Biochemist: The target is an Actinomycetes lipoprotein with a Yx(FWY)xxD motif, possibly just one domain of it: MGSTKFSGSRRAIIALSFFAAALVAPSAARAESGVTGHAMTGLAAEQVTVQTRQGPMGTYLTDGQGRSLYLFEADTAGTSTCVDTCAAAWPPVITTGTPQAGSGVTADKLKTVARPDGSMQVVYDSHPLYLFVKDAKAGDTNGQGVNAFGALWWLVAPTGEAITTR

The starting binder is a nanobody, numbered sequentially along its chain: QVQLVESGGGMVQPGGSLRLSCAASGFTYKPDEESWVRRAPGKGPEWVSTIKDDGDSTDYADSVKGRFTISRDNAKNTLYLQMNSLKPEDTALYYCAKDEYNETGRDFYWGQGTQVTVSS

Modelled complex:
């Protein structure tokens, strides 16, 4: 049973009002020479911005791309202990300049610490900061509460405290 | 003690294939979740694929869908990644990872990696 006996030309008048905002994109190309580094972080040649993100566990720190940042409970007072295989799974947040505070971040809590290889890791409120390899996209928090390399890993609040809920 | 050992990496031309293996020792129980993660030179980590305990739930990054297949053999405690139609952009150190969820927490295990190089 077909019901397609009607074919009619319908003129759809579509008034498209585009407000073409001419966004000034900073498209400055740059040439960067490789820095001495590891296979994991050898091209992290930029100043890092630390920002905040809201989630079910509260407000936590991210990098400028929205990737979650973690502290490692085995670290003491700005000393990074996650090296070698640990740093492969939990890449340190490396910066080539002064880390920048985004919205909600306390700038005077941002510092750096030298790693054994000479790279500079971002530190927040005495906690060296890390990414996690299982976080595939912005907003992933797969490192929260993980037990690995002898201690626990937590998201960091803008206050500098570990987020240990959930 | 649990150990994860990746193998099967190597050099291939674009369009080629490789099969990665991740042999686990020290496991005598089923893993809850197993993943492949890669790190290209100068880049951060990129999740590639995950297979869950039921053996049927798989997921892939958009960049590898249709080219890569994750699988495992529970009897051998071995995870696989079949990689077809390889591109230069697939050049990376490939790691296997395993997660174990239990009443005391969430334990994470991570391998040493195997290098895959795709060059013309």
């Amino acid at each position: 049973m077909g019901s397609t006996k009607f074919s009619g030309s319908r003129r759809a008048i579509i008034a498209l009002s585009f407000f073409a905002a001419a966004l000034v994109a900073p498209s400055a190309a740059r040439a960067e020479s490789g820095v001495t580094g590891h296979a994991m972080t050898g091209l992290a040649a930029e100043q890092v911005t630390v920002q905040t993100r809201q989630g079910p566990m509260g407000t936590y720190l991210t990098d400028g791309q929205g990737r979650s940042l973690y502290l490692f409970e085995a670290d003491t007072a700005g000393t990074s202990t996650c090296v070698d295989t640990c740093a492969a799974a939990w890449p340190p947040v490396i910066t080539t300049g002064t880390p920048q505070a985004g919205s909600g971040v306390t700038a005077d809590k941002l510092k750096t610490v030298a790693r054994p290889d000479g790279s500079m890791q971002v530190v927040y409120d005495s906690h060296p900061l890390y990414l996690f390899v299982k976080d595939a996209k912005a907003g992933d928090t797969n490192g929260q509460g993980v037990n690995a390399f002898g201690a626990l890993w937590w998201l960091v609040a803008p206050t500098g405290e570990a987020i240990t809920t959930r | 003690q649990v150990q994860l050992v990746e193998s099967g990496g190597g050099m291939v031309q674009p369009g080629g294939s490789l099969r990665l293996s991740c042999a686990a020792s020290g496991f005598t129980y089923k893993p809850d979740e197993e993943s492949w993660v890669r790190r290209a030179p100068g880049k951060g980590p990129e999740w590639v694929s995950t297979i869950k305990d039921d053996g049927d739930s798989t997921d892939y990054a958009d960049s590898v869908k249709g080219r890569f297949t994750i699988s495992r053999d529970n009897a051998k405690n071995t995870l696989y990644l079949q990689m077809n139609s390889l591109k230069p952009e697939d050049t990376a150190l490939y790691y296997c990872a395993k997660d174990e969820y239990n009443e005391t927490g969430r334990d994470f295990y991570w391998g040493q990696g195997t290098q895959v190089t795709v060059s013309s």

Where do they meet?

Structural biologist: Mainly around the target's loop residues F132, V133 and K134 and its strand at V146, N147 and A148. The binder's CDR1 and CDR3 loops make contacts there, while its framework rests on V133 and on the target's A88, A89, P91 and A136. Every structure here is predicted, and every outcome comes from comparing computed interfaces, with nothing measured.

Biochemist: Call the best design so far the template. What does D107→A in CDR3 do to it?

Structural biologist: Predicted affinity falls, so the template stays. The binder's D107 hydrogen-bonds to the target's N147, which alanine's methyl group cannot do. The variant has no reliable pose, so blaming that bond is an inference.

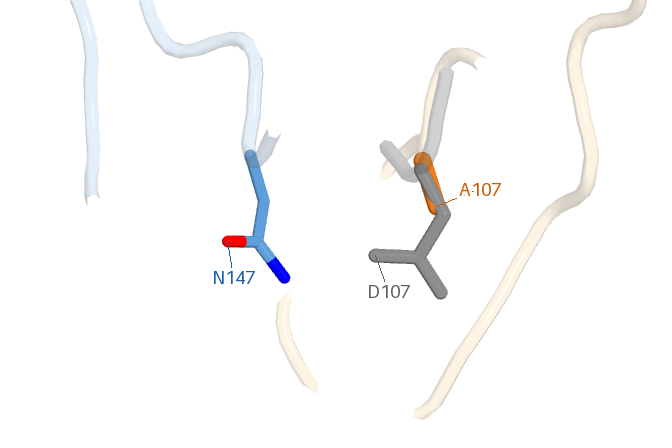
D107→A overlaid on the template's pose, with the old side chain in gray, the new one in orange and target N147 in blue. These views use one predicted model apiece and draw its polar contacts as dashes; the text goes by what most predictions agree on, which may be fewer bonds.

Biochemist: And S35→Y in CDR1 together with D107→L?

Structural biologist: The pair is strongly disfavored by the calculation and is dropped. The binder's S35 only grazes the target's K134, and a tyrosine might crowd that spot, while leucine cannot keep the hydrogen bond to N147. With no dependable structure, I can't divide the blame.

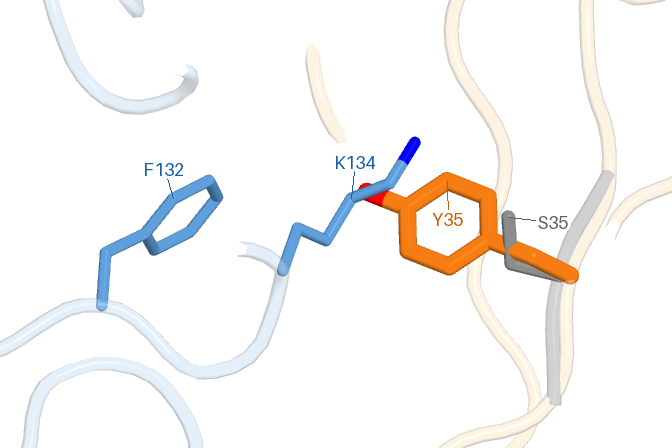
S35→Y on the template's pose, with target F132 and K134.

Biochemist: What about R106→T in CDR3?

Structural biologist: Predicted affinity is about the same, and the template keeps arginine. R106 lies against the target's V146 and hydrogen-bonds to the backbone of N142, but its positive charge is close to that of K134. In a shifted pose, threonine retains only the main-chain bond to target N147. Relief from repulsion may offset the lost contacts.

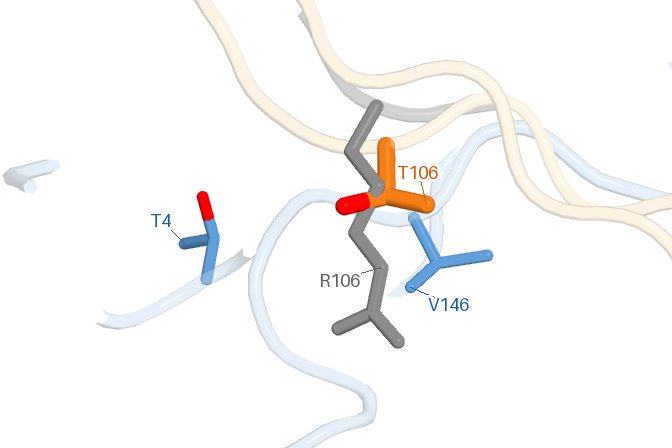
R106→T with target T4 and V146, the old binder overlaid on the new pose.

Biochemist: How does E33→S in CDR1 fare?

Structural biologist: It is predicted to bind much more weakly, so E33 stays. That glutamate forms a salt bridge with the target's K134. The variant can't be placed with confidence, but a short, neutral serine offers no countercharge to the lysine, which probably explains the loss.

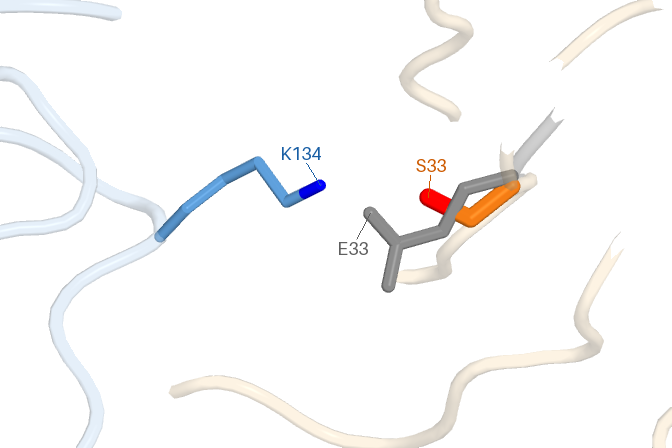
E33→S on the template's pose, beside target K134.

Biochemist: The next step is G105→R in CDR3. What happens?

Structural biologist: The calculation has no real preference, and the edit is left out. Neither residue makes a lasting contact with the target. The pose moves, and the binder's framework W47 trades target A136 for R11, with no evident benefit.

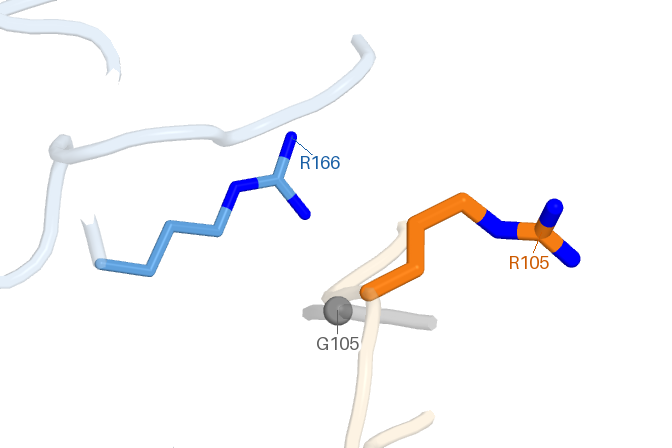
G105→R with target R166, the old binder overlaid on the new pose.

Biochemist: And D99→G, in the same loop?

Structural biologist: Predicted affinity falls sharply, and the template stands. Like E33, the binder's D99 makes a salt bridge with target K134. Glycine removes the carboxylate and may also loosen the loop. No trustworthy pose emerges, but E33 alone seems insufficient to hold the lysine.

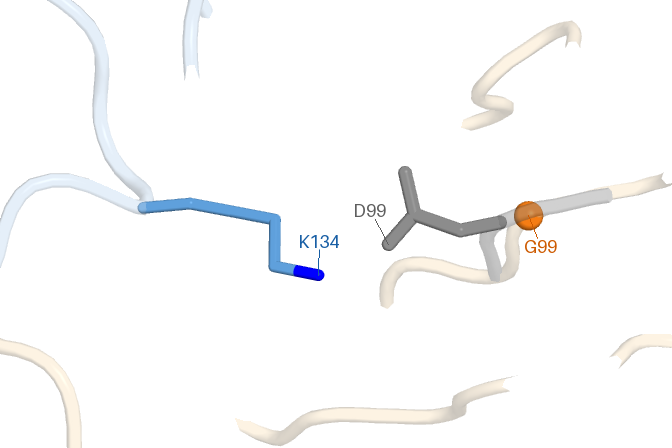
D99→G on the template's pose, beside target K134.

Biochemist: What does S35→K do in CDR1?

Structural biologist: It is heavily disfavored by the calculation and set aside. Where serine just brushes the target's K134, the edit would put a long, positive side chain next to another. Repulsion and crowding are both plausible, though the variant's placement is too uncertain to tell.

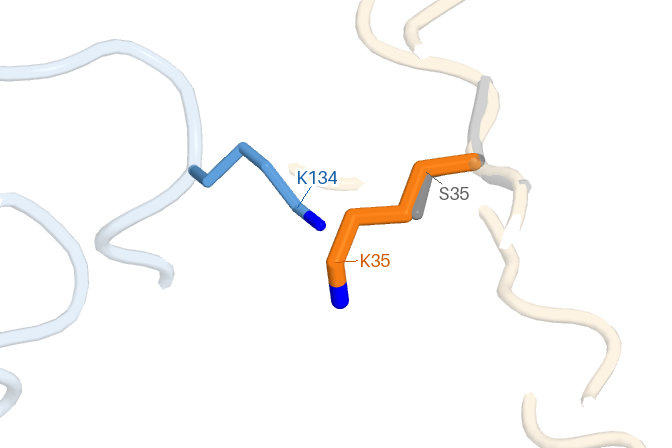
S35→K on the template's pose, with target K134.

Biochemist: Suppose R106→L and F108→Y come together in CDR3.

Structural biologist: That variant is predicted to bind far more weakly, and neither edit is kept. The binder's F108 nestles among the target's F132, K134, V146 and A148, with its backbone bonded to that of N147. Tyrosine's extra hydroxyl may not fit there, and leucine cannot make arginine's hydrogen bond to target N142. There is no credible pose, and this step alone doesn't separate the edits.

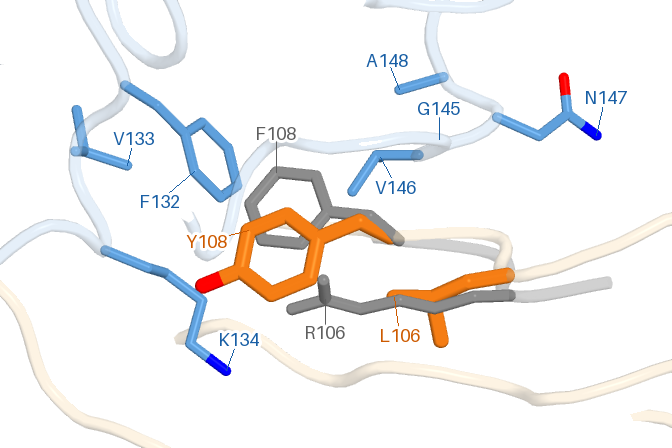
R106→L and F108→Y on the template's pose, with target F132, K134, V146, N147 and neighbors.

Biochemist: How about D99→I with F108→L?

Structural biologist: Predicted affinity falls a long way, leaving the template unchanged. Isoleucine can't form the salt bridge to target K134, and leucine would fill the ring's space differently. Given D99→G, losing the charge could be enough, so this poorly defined complex says little about leucine itself.

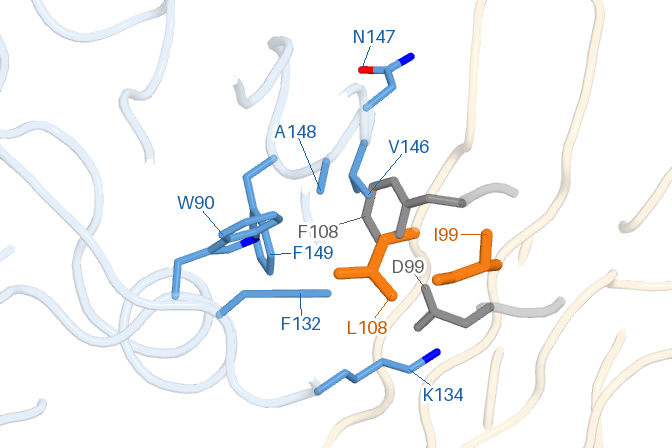
D99→I and F108→L with target residues including W90, F132, K134, V146 and F149.

Biochemist: What comes of S57→T in CDR2?

Structural biologist: Predicted binding is essentially unchanged, so serine remains. Neither side chain touches the target consistently. The pose shifts and the binder's W47 leaves target A136, which suggests that this contact matters little.

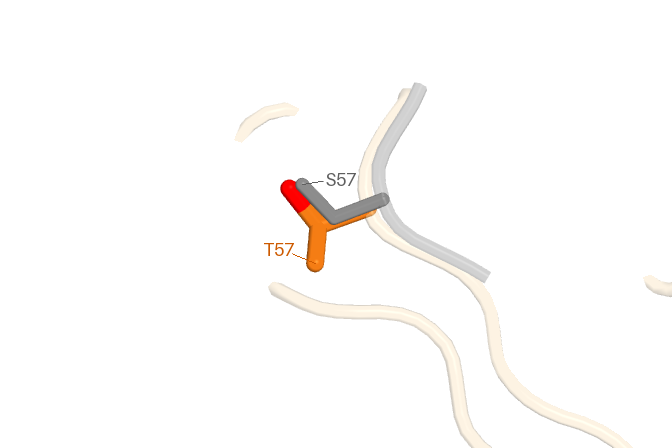
S57→T, with no target residue close enough to draw.

Biochemist: And E33→W in CDR1?

Structural biologist: The calculation strongly disfavors it, and glutamate is retained. An aromatic ring can sit well against a lysine, but here no convincing pose appears. Small serine and bulky tryptophan both fare badly, which points to the missing salt bridge with target K134.

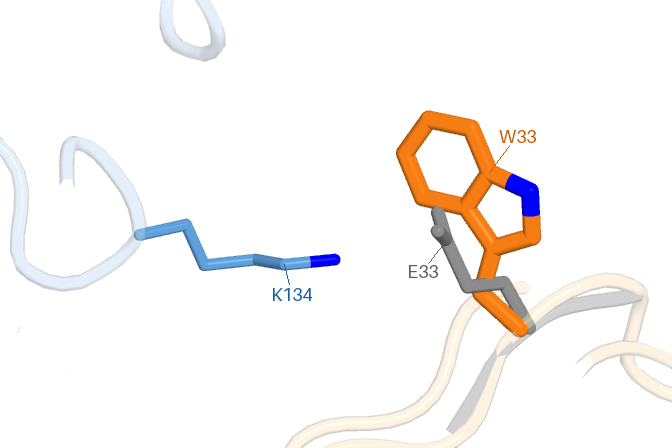
E33→W on the template's pose, beside target K134.

Biochemist: What does R106→H do in CDR3?

Structural biologist: It is predicted to bind more tightly and becomes the template. Histidine keeps the packing against target V146 and the main-chain bond to N147, and being mostly neutral, it avoids the like charge near K134. The bond to N142 goes, as does the contact between binder W47 and target A136 in the shifted pose. Threonine also removes the charge but loses V146, so the gain probably needs both neutrality and packing.

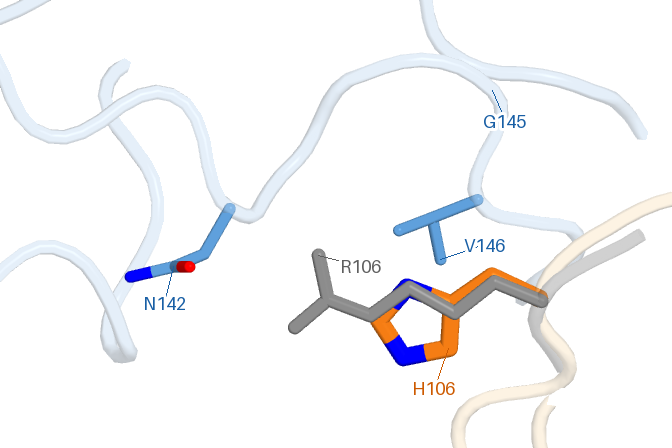
R106→H with target N142, G145 and V146, the old binder overlaid on the new pose.

Biochemist: With H106 in place, what about F108→Y alone?

Structural biologist: Predicted affinity falls steeply, so the edit isn't carried forward. The only addition is a hydroxyl on a ring surrounded by the target's F132, K134, V146 and A148. Lacking a reliable pose, I can only infer that the rigid ring forces it into a clash or buries it without a partner. This edit could also account for the result with R106→L.

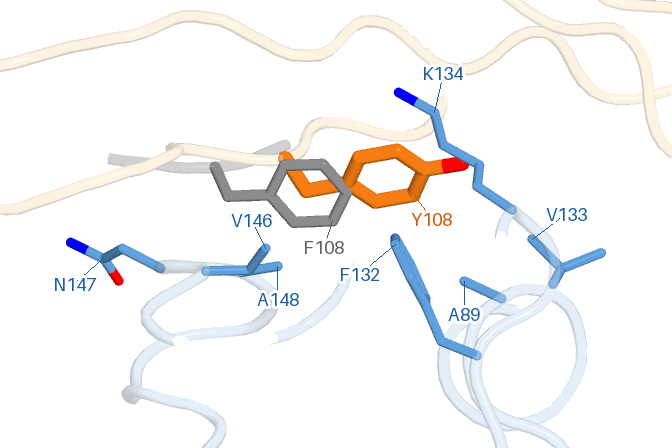
F108→Y with target residues including A89, F132, K134, V146 and A148.

Biochemist: How do S35→T in CDR1 and Y101→F in CDR3 do together?

Structural biologist: The pair is favored by the calculation, and both join the template. The pose adjusts, and T35 packs against the target's K134, which serine hardly reaches. An added methyl may fill a gap without tyrosine's bulk or lysine's charge. Binder residue 101 has no stable target contact before or after, so the contacts point toward T35, but neither edit is tested alone.

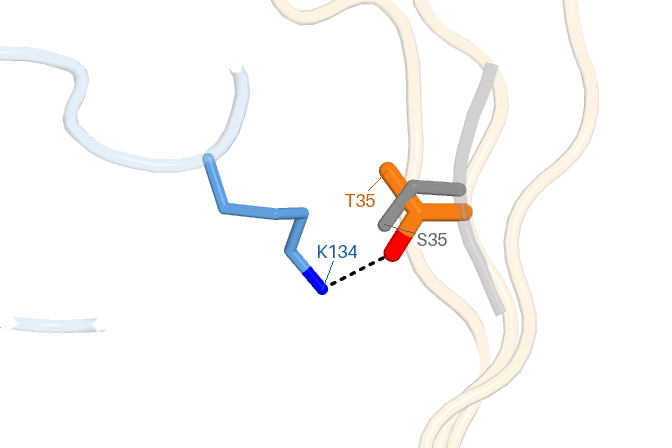
S35→T beside target K134.

Biochemist: And F108→E in CDR3?

Structural biologist: Predicted affinity rises, making this the template. Glutamate still lies against the target's F132 and V146 and keeps the backbone bond to N147. It gives up A148 but forms a salt bridge with K134. Unlike tyrosine, it is flexible and charged, which may let its polar end find a partner. The framework also resettles: binder Y95 gains target T85, while P45 loses target V133 and W110 loses target A88.

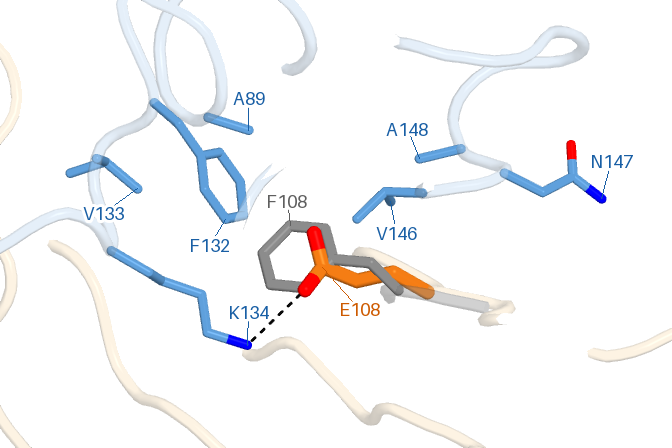
F108→E with target residues including F132, K134, V146, N147 and A148.

Biochemist: Which design ranks highest overall?

Structural biologist: The one carrying S35→T, Y101→F, R106→H and F108→E, which is predicted to bind far more tightly than the start, with a confidently modelled interface: QVQLVESGGGMVQPGGSLRLSCAASGFTYKPDEETWVRRAPGKGPEWVSTIKDDGDSTDYADSVKGRFTISRDNAKNTLYLQMNSLKPEDTALYYCAKDEFNETGHDEYWGQGTQVTVSS

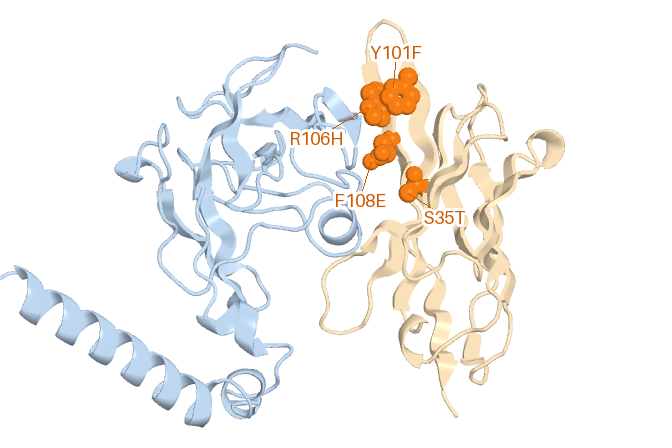
The whole final complex, with the target in pale blue, the binder in pale orange and the side chains that differ from the start as orange spheres.

Biochemist: So what does this target want from a binder?

Structural biologist: Above all, the predictions favor carboxylates around its K134, supplied by the binder's E33, D99 and E108, with a small neutral residue such as T35 alongside. Along the target's strand, they favor a mostly uncharged side chain that still packs against V146, as H106 does, and a hydrogen-bond partner for N147, such as D107. The backbones of binder residues 106 and 108 also pair with N147.

The framework's V37, P45, Y95 and W110 cover a largely nonpolar target surface including A88, A89, P91, V133 and F149, and binder R39 bonds to the backbone of target D84, though no edit tests those positions. Binder positions 57 and 105 seem indifferent to the edits tried. The predictions argue against removing the acids at 33, 99 or 107, placing positive charge or perhaps bulk at 35, and putting tyrosine at 108.